# Designing a minibinder for a Rhodococcus anti-sigma factor

The target is an anti-sigma factor from Rhodococcus, possibly a single domain of it.

Target sequence: MTSFARAIVSPVAVSPSLSVSASPDQLPVLRSLVRTVAAHYALSLDGLSDLVLAADEAATILIGHALPSSTLTCTFDGGDTAAAQVILSAATTGQITTSTSSFGWRVLETLADEVVLEELPPTAPEEKWAVTITLTKVLQADS

Starting binder sequence: QVRRFNFRFDAEDLDEDFREFREDLREYMREQLELWLESGDEEEFDDLIEEMRRLKRRMERRFEEELRRRR

Computed backbone of the complex, before any changes:
Amino acid sequence: MTSFARAIVSPVAVSPSLSVSASPDQLPVLRSLVRTVAAHYALSLDGLSDLVLAADEAATILIGHALPSSTLTCTFDGGDTAAAQVILSAATTGQITTSTSSFGWRVLETLADEVVLEELPPTAPEEKWAVTITLTKVLQADS
Amino acid sequence: QVRRFNFRFDAEDLDEDFREFREDLREYMREQLELWLESGDEEEFDDLIEEMRRLKRRMERRFEEELRRRR
Repeated sequence: MTSFARAIVSPVAVSPSLSVSASPDQLPVLRSLVRTVAAHYALSLDGLSDLVLAADEAATILIGHALPSSTLTCTFDGGDTAAAQVILSAATTGQITTSTSSFGWRVLETLADEVVLEELPPTAPEEKWAVTITLTKVLQADS
Repeated sequence: QVRRFNFRFDAEDLDEDFREFREDLREYMREQLELWLESGDEEEFDDLIEEMRRLKRRMERRFEEELRRRR
């Protein structure tokens, strides 16, 4: 029973989430969410800058492969793991693995501390791939 | 703002080239993030990001041109 609870704070952190059309004109909304939520984490200004730019690039990649009229989803997770994560998902026409050799993907890998790509193939011929990019940025260790 | 960003992509120097690009982005973004934190003006921040996307597209085009010239 050692003690204690250092409630760092706010208990009810619902992971903020946003779903918008997978369209470039929705990028300002996504950037606003990332900027606002990430500012509550213990990131340096450089870390915040990196994460916002990485989220913008990851969203741009997903939008470029997304089906028309499909949805881009962005969720934050983190806070008690020493890292902030931004999780972006979209339904795409196919795998985006070939984009991982692109300039933009290299920008992602440079800005984020970790980038994970997960792709789920469709289970029926008319279904679509479900693609998720998870960006991780390590928080400042300061108590 | 784009300073002397080097677009000579060499396989041995790619990590360093992208790291330098990140530092340039950080320098520019830090000034605008400080302004945003002080004033809350989201319109200027979005304009900045759109300008940085145009920069990234120009750099990508140069990267692709260099790959073609090497063939």

All structures and binding effects here are computed predictions, not experimental measurements.

## Trial 1

Problem: Relative to the starting sequence, is the K56Q variant predicted to be a tighter or a looser binder?

Solution: Looser. K56, in the binder's second helix, forms a salt bridge with target E57, which neutral glutamine cannot do. The variant cannot be placed reliably on the target, perhaps for want of that charge pair. The starting design remains the parent sequence, the best so far and the basis for the next trial.

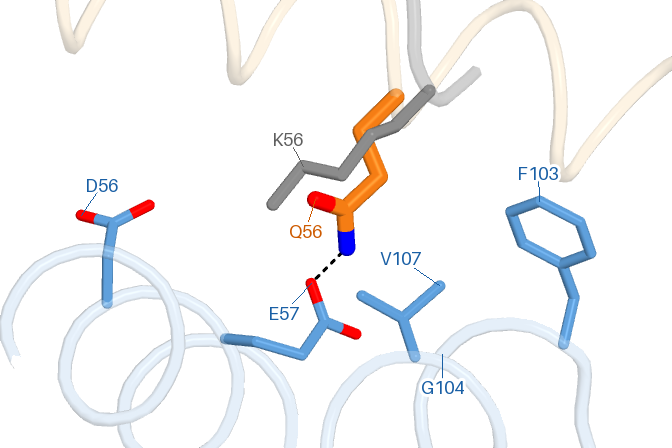
K56Q near target D56 and E57, with the old side chain gray, the new one orange and target residues blue. The close-ups each come from a single predicted structure, whose polar contacts are dashed; the description keeps to bonds found in a majority of the models.

## Trial 2

Problem: How would you characterise the modelled impact of I49V on the bound state?

Solution: The bound state is destabilised. I49, in the binder's second helix, rests against target R31 and L53. Valine is one carbon shorter and may underfill that space, though the variant's position is too uncertain to tell. The mutation is dropped.

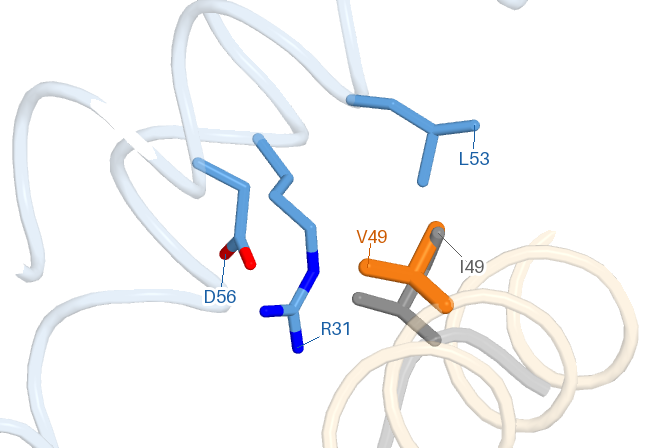
I49V beside target R31, L53 and D56.

## Trial 3

Problem: What is the expected binding outcome of F45Y+I49F+E51K?

Solution: Probably diminished binding. In the parent sequence, F45 lies against target R35 and V52, I49 meets target R31 and L53, and E51 has no lasting contact. Two contacting side chains grow and a charge reverses, all in one helix. With no dependable model of the complex, no single mutation can be blamed. The set is discarded.

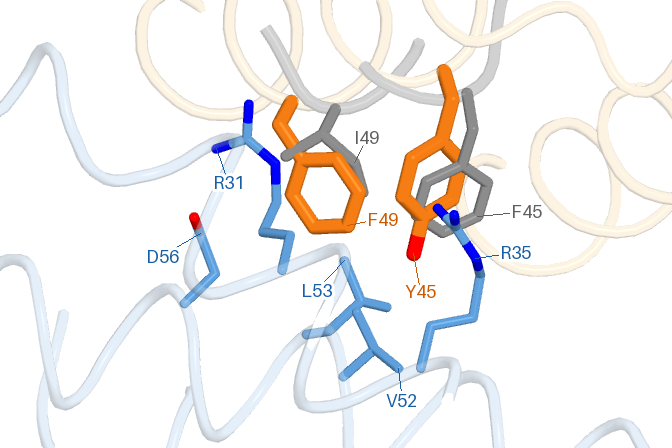
I49F and F45Y among target R31, R35, V52 and L53.

## Trial 4

Problem: Would R26E+K56Q+M59S be expected to tighten or loosen the grip on the target?

Solution: Loosen it. R26, in the binder's first helix, touches target D46 and pairs with target D50. Glutamate could repel both, even though target K137 is nearby. K56Q is already unfavourable alone, and M59S shortens a side chain that grazes target F103. No clear binding mode emerges, and the parent sequence stays.

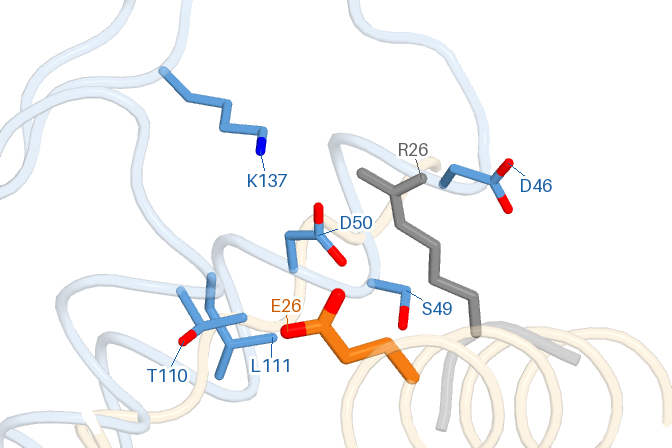
R26E, overlaid on the parent's pose, near target D46, D50 and K137.

## Trial 5

Problem: Does F18L+W36Y+K56R make this a better binder in the predictions?

Solution: No, a worse one. Binder F18 nestles among target F103, R106, V107 and T110, while binder W36 leans on target R35. Both shrink, which may cost contact area. K56R keeps the charge that pairs with target E57. The variant's placement is unreliable, the effects cannot be separated, and none is kept.

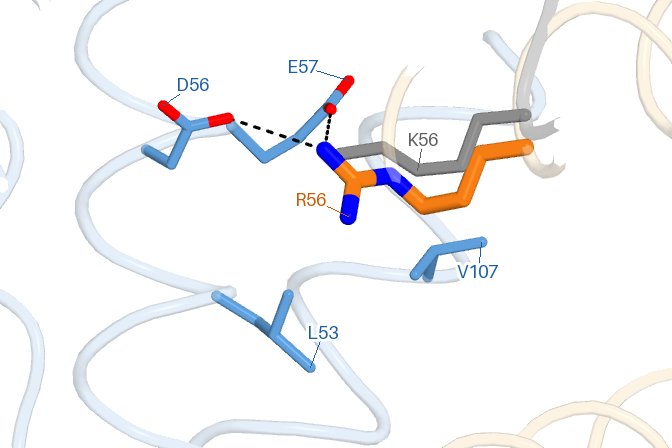
K56R near target L53, D56 and E57.

## Trial 6

Problem: Relative to the parent sequence, is D17S+I49F predicted to bind more tightly or more loosely?

Solution: More tightly. Binder F49 keeps isoleucine's contacts with target R31 and L53 and also reaches target V52 and D56. Binder position 17 makes no lasting contact before or after. Elsewhere, binder F21 gains target F103 and binder L33 gains target R35, while polar links from binder E42, D46 and E50 to target S32, R35 and R31, respectively, disappear.

Fuller packing by the ring plausibly outweighs those losses, but I49F is not tested alone and also appears in the weaker trial 3 variant. Both mutations enter the parent sequence.

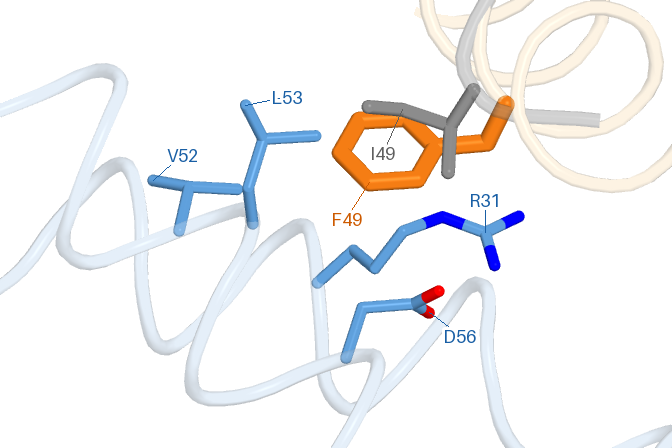
I49F among target R31, V52, L53 and D56.

## Trial 7

Problem: What is the predicted impact of D15W+L33I on the bound state?

Solution: The bound state is strongly destabilised. Tryptophan cannot keep binder D15's salt bridge with target R106. Binder L33 fits against target R35, L48 and S49, where isoleucine's branch near the backbone may sit poorly. Either could contribute, but the modelled complex is too doubtful to say. Neither is retained.

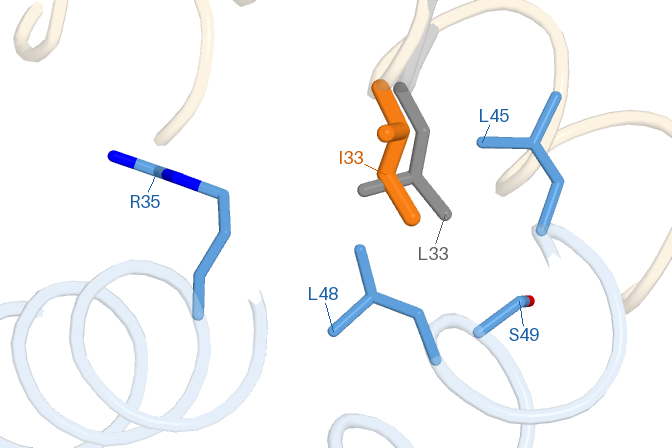
L33I near target R35, L48 and S49.

## Trial 8

Problem: What binding outcome is expected from L14I+E42Q+D46H?

Solution: Probably diminished binding. Binder E42, in the loop between the helices, loses its salt bridge with target R35. Binder D46 lies against target P28 and pairs with target R31, whereas histidine only brushes them. Binder position 14 skims target R106 either way. Removing acids that face arginines is the likeliest cost, and a new contact between binder M52 and target L53 does not compensate. The parent sequence stands.

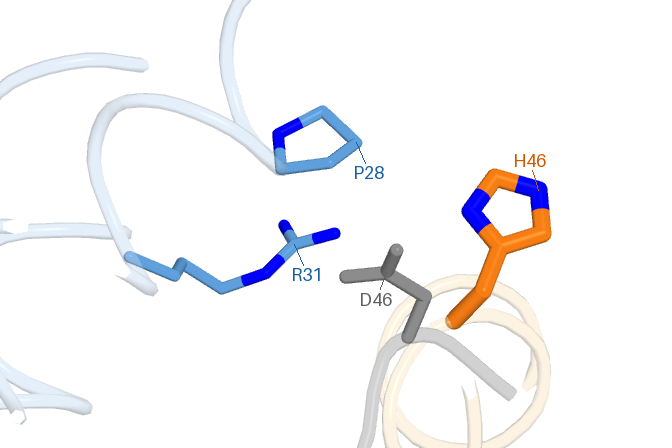
D46H beside target P28 and R31.

## Trial 9

Problem: In the model, would R26K tighten or loosen the grip on the target?

Solution: Loosen it. Lysine keeps the salt bridge with target D50 but loses arginine's contact with target D46. Other contacts are both gained and lost, with binder R22 leaving target L111 and binder M29 leaving target S49. Charge alone seems insufficient here: arginine's broad, flat tip may span the acidic patch better. R26 stays.

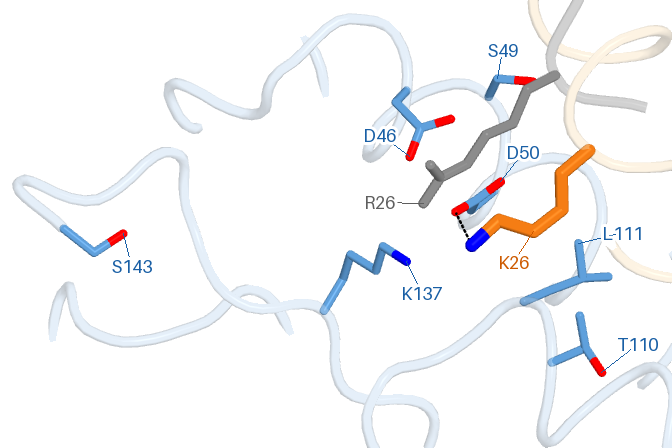
R26K near target D46, D50 and K137.

## Trial 10

Problem: Is F63L predicted to make this a better binder?

Solution: No, a much worse one. F63, late in the binder's second helix, covers target S101, S102 and F103. Leucine is still hydrophobic, yet the variant finds no convincing position on the target. This suggests that the ring's size and flat face matter, and F63 is retained.

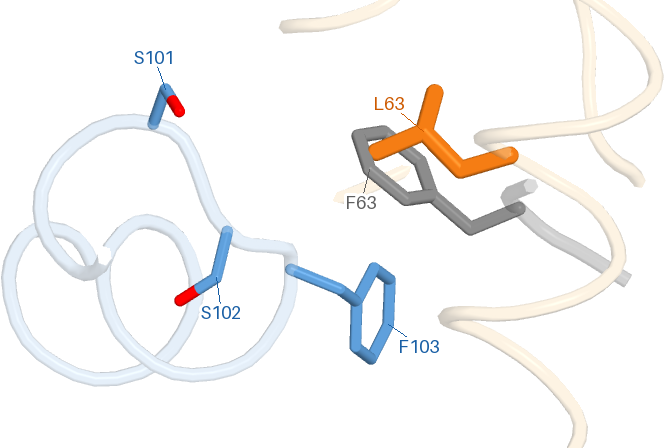
F63L beside target S101, S102 and F103.

## Trial 11

Problem: Is W36Y+E60M modelled as a tighter or a looser binder than the parent sequence?

Solution: Much looser. Tyrosine offers target R35 a smaller ring than binder W36 does, and methionine removes the charge from binder E60, which lies against target F103. The new contacts cannot be trusted. W36Y also appears in the weaker trial 5 variant, but never alone, so its share is unknown. Both mutations are dropped.

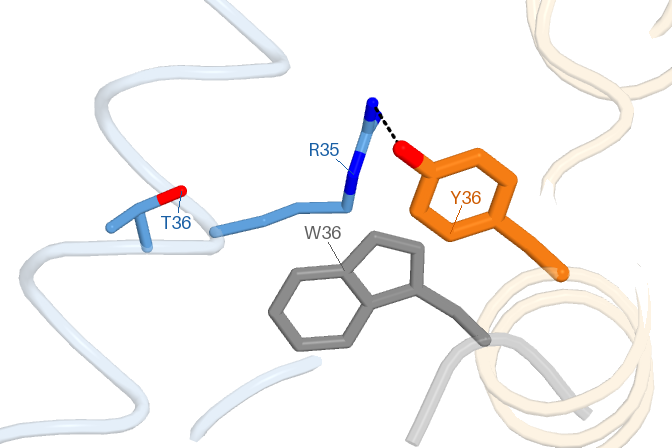
W36Y near target R35 and T36.

## Trial 12

Problem: How would you characterise the computed effect of E60D on the bound state?

Solution: The bound state is greatly stabilised. Binder D60 still touches target F103 and now also hydrogen-bonds to its backbone. The charge is unchanged, so the shorter side chain probably positions the carboxylate better. Binder F7 replaces F9 against target F103, binder F63 gains target R106, and binder W36 gains target T36. E60D joins the parent sequence.

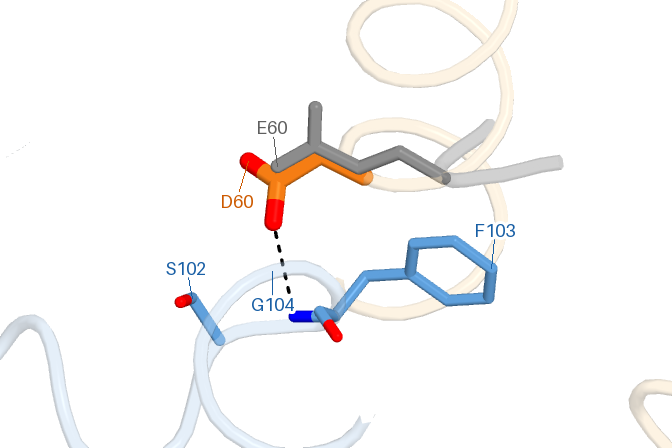
E60D next to target S102, F103 and G104.

## Trial 13

Problem: What is the expected effect of F21I+E42W on binding?

Solution: Probably greatly diminished binding. Binder F21 presses against target F103 and V107, and isoleucine has less reach. E42W replaces the acid paired with target R35 with a bulky, neutral ring. Both are plausible costs, but the variant's docking is too uncertain to distinguish them. The parent sequence is unchanged.

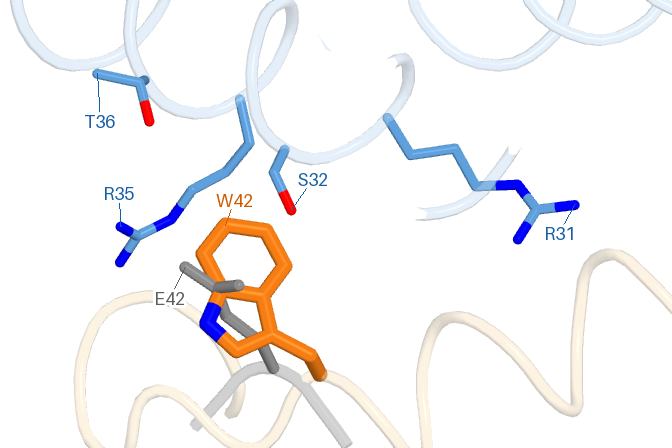
E42W near target R31, S32 and R35.

## Trial 14

Problem: Would F45Y be predicted to tighten or loosen the hold on the target?

Solution: Loosen it. Either ring at binder position 45 rests on target R35, so local contacts do not explain the result. The losses lie in the first helix, where binder F18, R22 and M29 part from target T110, L111 and S49, respectively. The added hydroxyl may shift how the binder sits. The mutation is not adopted here.

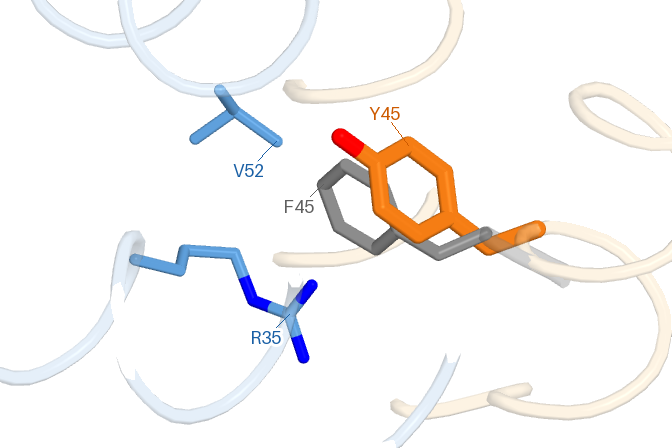
F45Y beside target R35 and V52.

## Trial 15

Problem: Does F21K+R30K+L33F give a better binder, according to the model?

Solution: No, a far worse one. F21K puts a charge against hydrophobic target F103 and V107. R30K alters a side chain that touches target L45 and pairs with target D46. L33F adds bulk against target L45, L48 and S49. Any of these might disturb the first helix's fit, and no trustworthy complex is obtained. All are discarded.

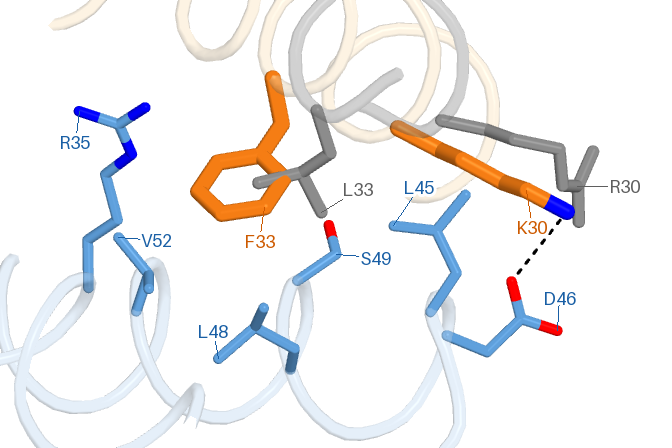
L33F and R30K near target L45, D46, L48 and S49.

## Trial 16

Problem: Relative to the parent sequence, is D15H+F18L+F49P expected to bind more tightly or more loosely?

Solution: Far more loosely. D15H removes the acid paired with target R106, and F18L shrinks the ring beside target F103 and V107. F49P replaces the ring against target R31 and L53 with proline, which tends to break helices. The binding mode is unresolved, so the damage cannot be apportioned. None is carried forward.

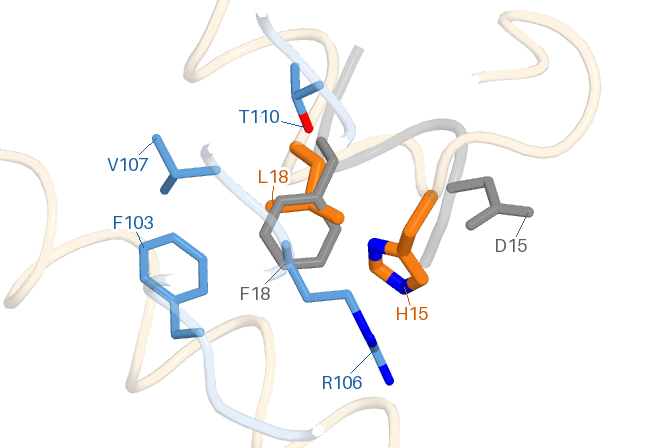
F18L and D15H near target F103, R106, V107 and T110.

## Trial 17

Problem: What does the model suggest L25E+M29L does to the bound state?

Solution: The bound state is strongly destabilised. Binder L25 touches target L53, and binder M29 lies across target S49, V52 and L53. Placing glutamate against this largely hydrophobic patch is a likely penalty, although M29L may contribute and the variant has no well-defined position. The parent sequence is kept.

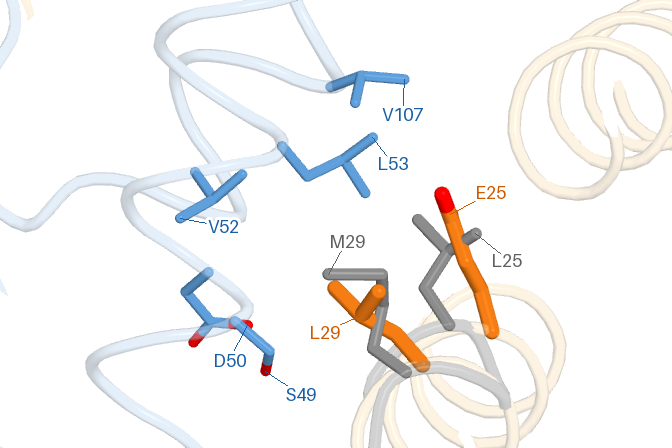
M29L and L25E near target S49, V52 and L53.

## Trial 18

Problem: What is the expected binding outcome of M29F+F45Y+M59F?

Solution: Probably improved binding. Binder F29 keeps only target L53 among methionine's partners, Y45 stays against target R35, and F59 stays against target F103. Binder R53 regains a hydrogen bond to target T60, while binder R22 leaves target L111.

These contacts do not clearly explain the gain. F45Y alone weakens predicted binding to the same extent as a plain setback, so the benefit presumably depends on one or both new phenylalanines, whose rigid rings may fit better than flexible methionine. All three mutations enter the parent sequence.

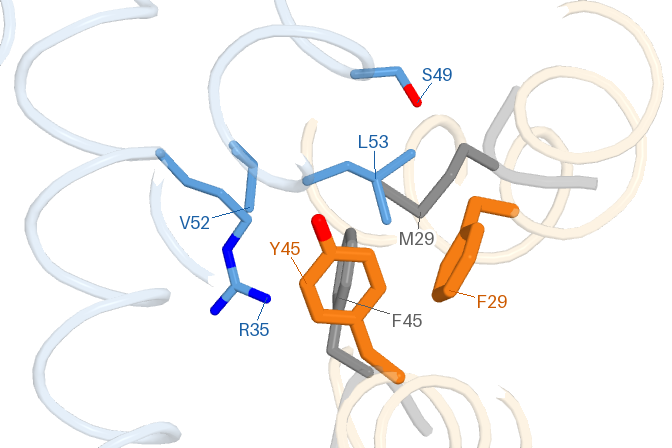
M29F and F45Y near target R35, V52 and L53.

## Trial 19

Problem: Would A11P+L48Y+D60E be expected to tighten or loosen the grip on the target?

Solution: Loosen it. Binder positions 11 and 48 make no lasting target contact in either form. Binder E60 still touches target F103 but loses the hydrogen bond to its backbone, and new contacts from binder R22 to target D50 and L111 do not make up for it. Since this reverses trial 12, D60E is the likeliest cause. The mutations are dropped.

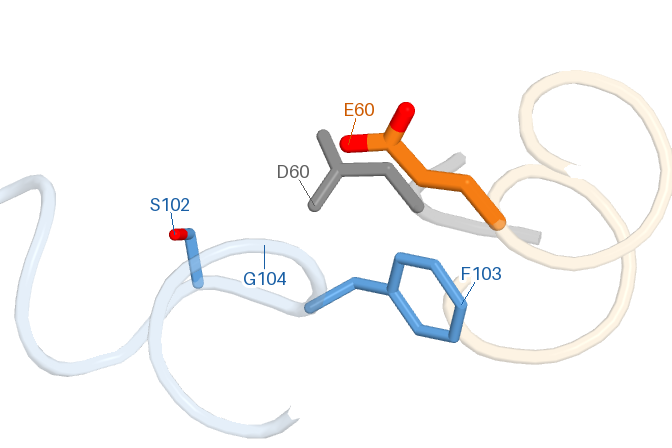
D60E next to target S102, F103 and G104.

## What the target wants from a binder

The best design comes from trial 18 and carries D17S+M29F+F45Y+I49F+E60D+M59F. It is predicted to bind far better than the starting design, with a confidently modelled interface.

Final binder sequence: QVRRFNFRFDAEDLDESFREFREDLREYFREQLELWLESGDEEEYDDLFEEMRRLKRRFDRRFEEELRRRR

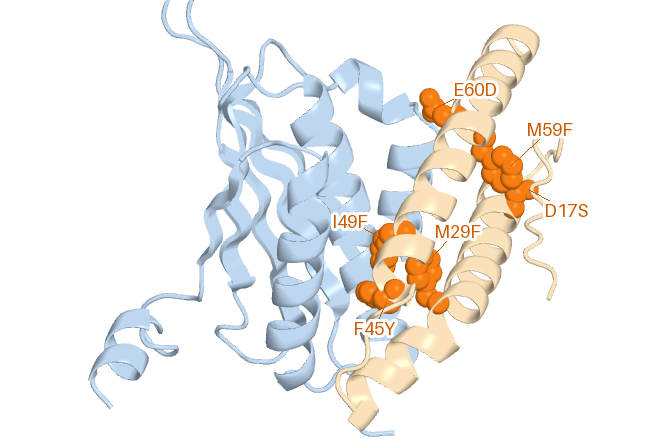
The final complex, with the target pale blue, the binder pale orange and side chains that differ from the start as orange spheres.

The predictions favor aromatic rings around target F103, supplied by binder F7, F18, F21, F59 and F63, together with a short acid at binder position 60 that hydrogen-bonds to the target's backbone. The clearest evidence is for F63 and D60, each tested by a single mutation.

In the middle of the interface, they favor large hydrophobic side chains, with binder F29 and F49 against target L53, and binder L33 against target L45 and L48. Binder W36 and Y45 flank target R35, though tyrosine succeeds only alongside other mutations.

Around these contacts, they favor complementary charges. Binder D15, E42 and D46 meet target R106, R35 and R31, respectively. Binder R26 and R30 face the acidic patch of target D46 and D50, and binder R53 and K56 pair with target D56 and E57.

The predictions argue against shrinking binder positions 49 and 63, neutralising K56, exchanging R26 for lysine, or lengthening D60 to glutamate. On the less direct evidence of combined mutations, they also discourage removing the paired acids, putting charges at positions 21 and 25, or placing proline within the second helix.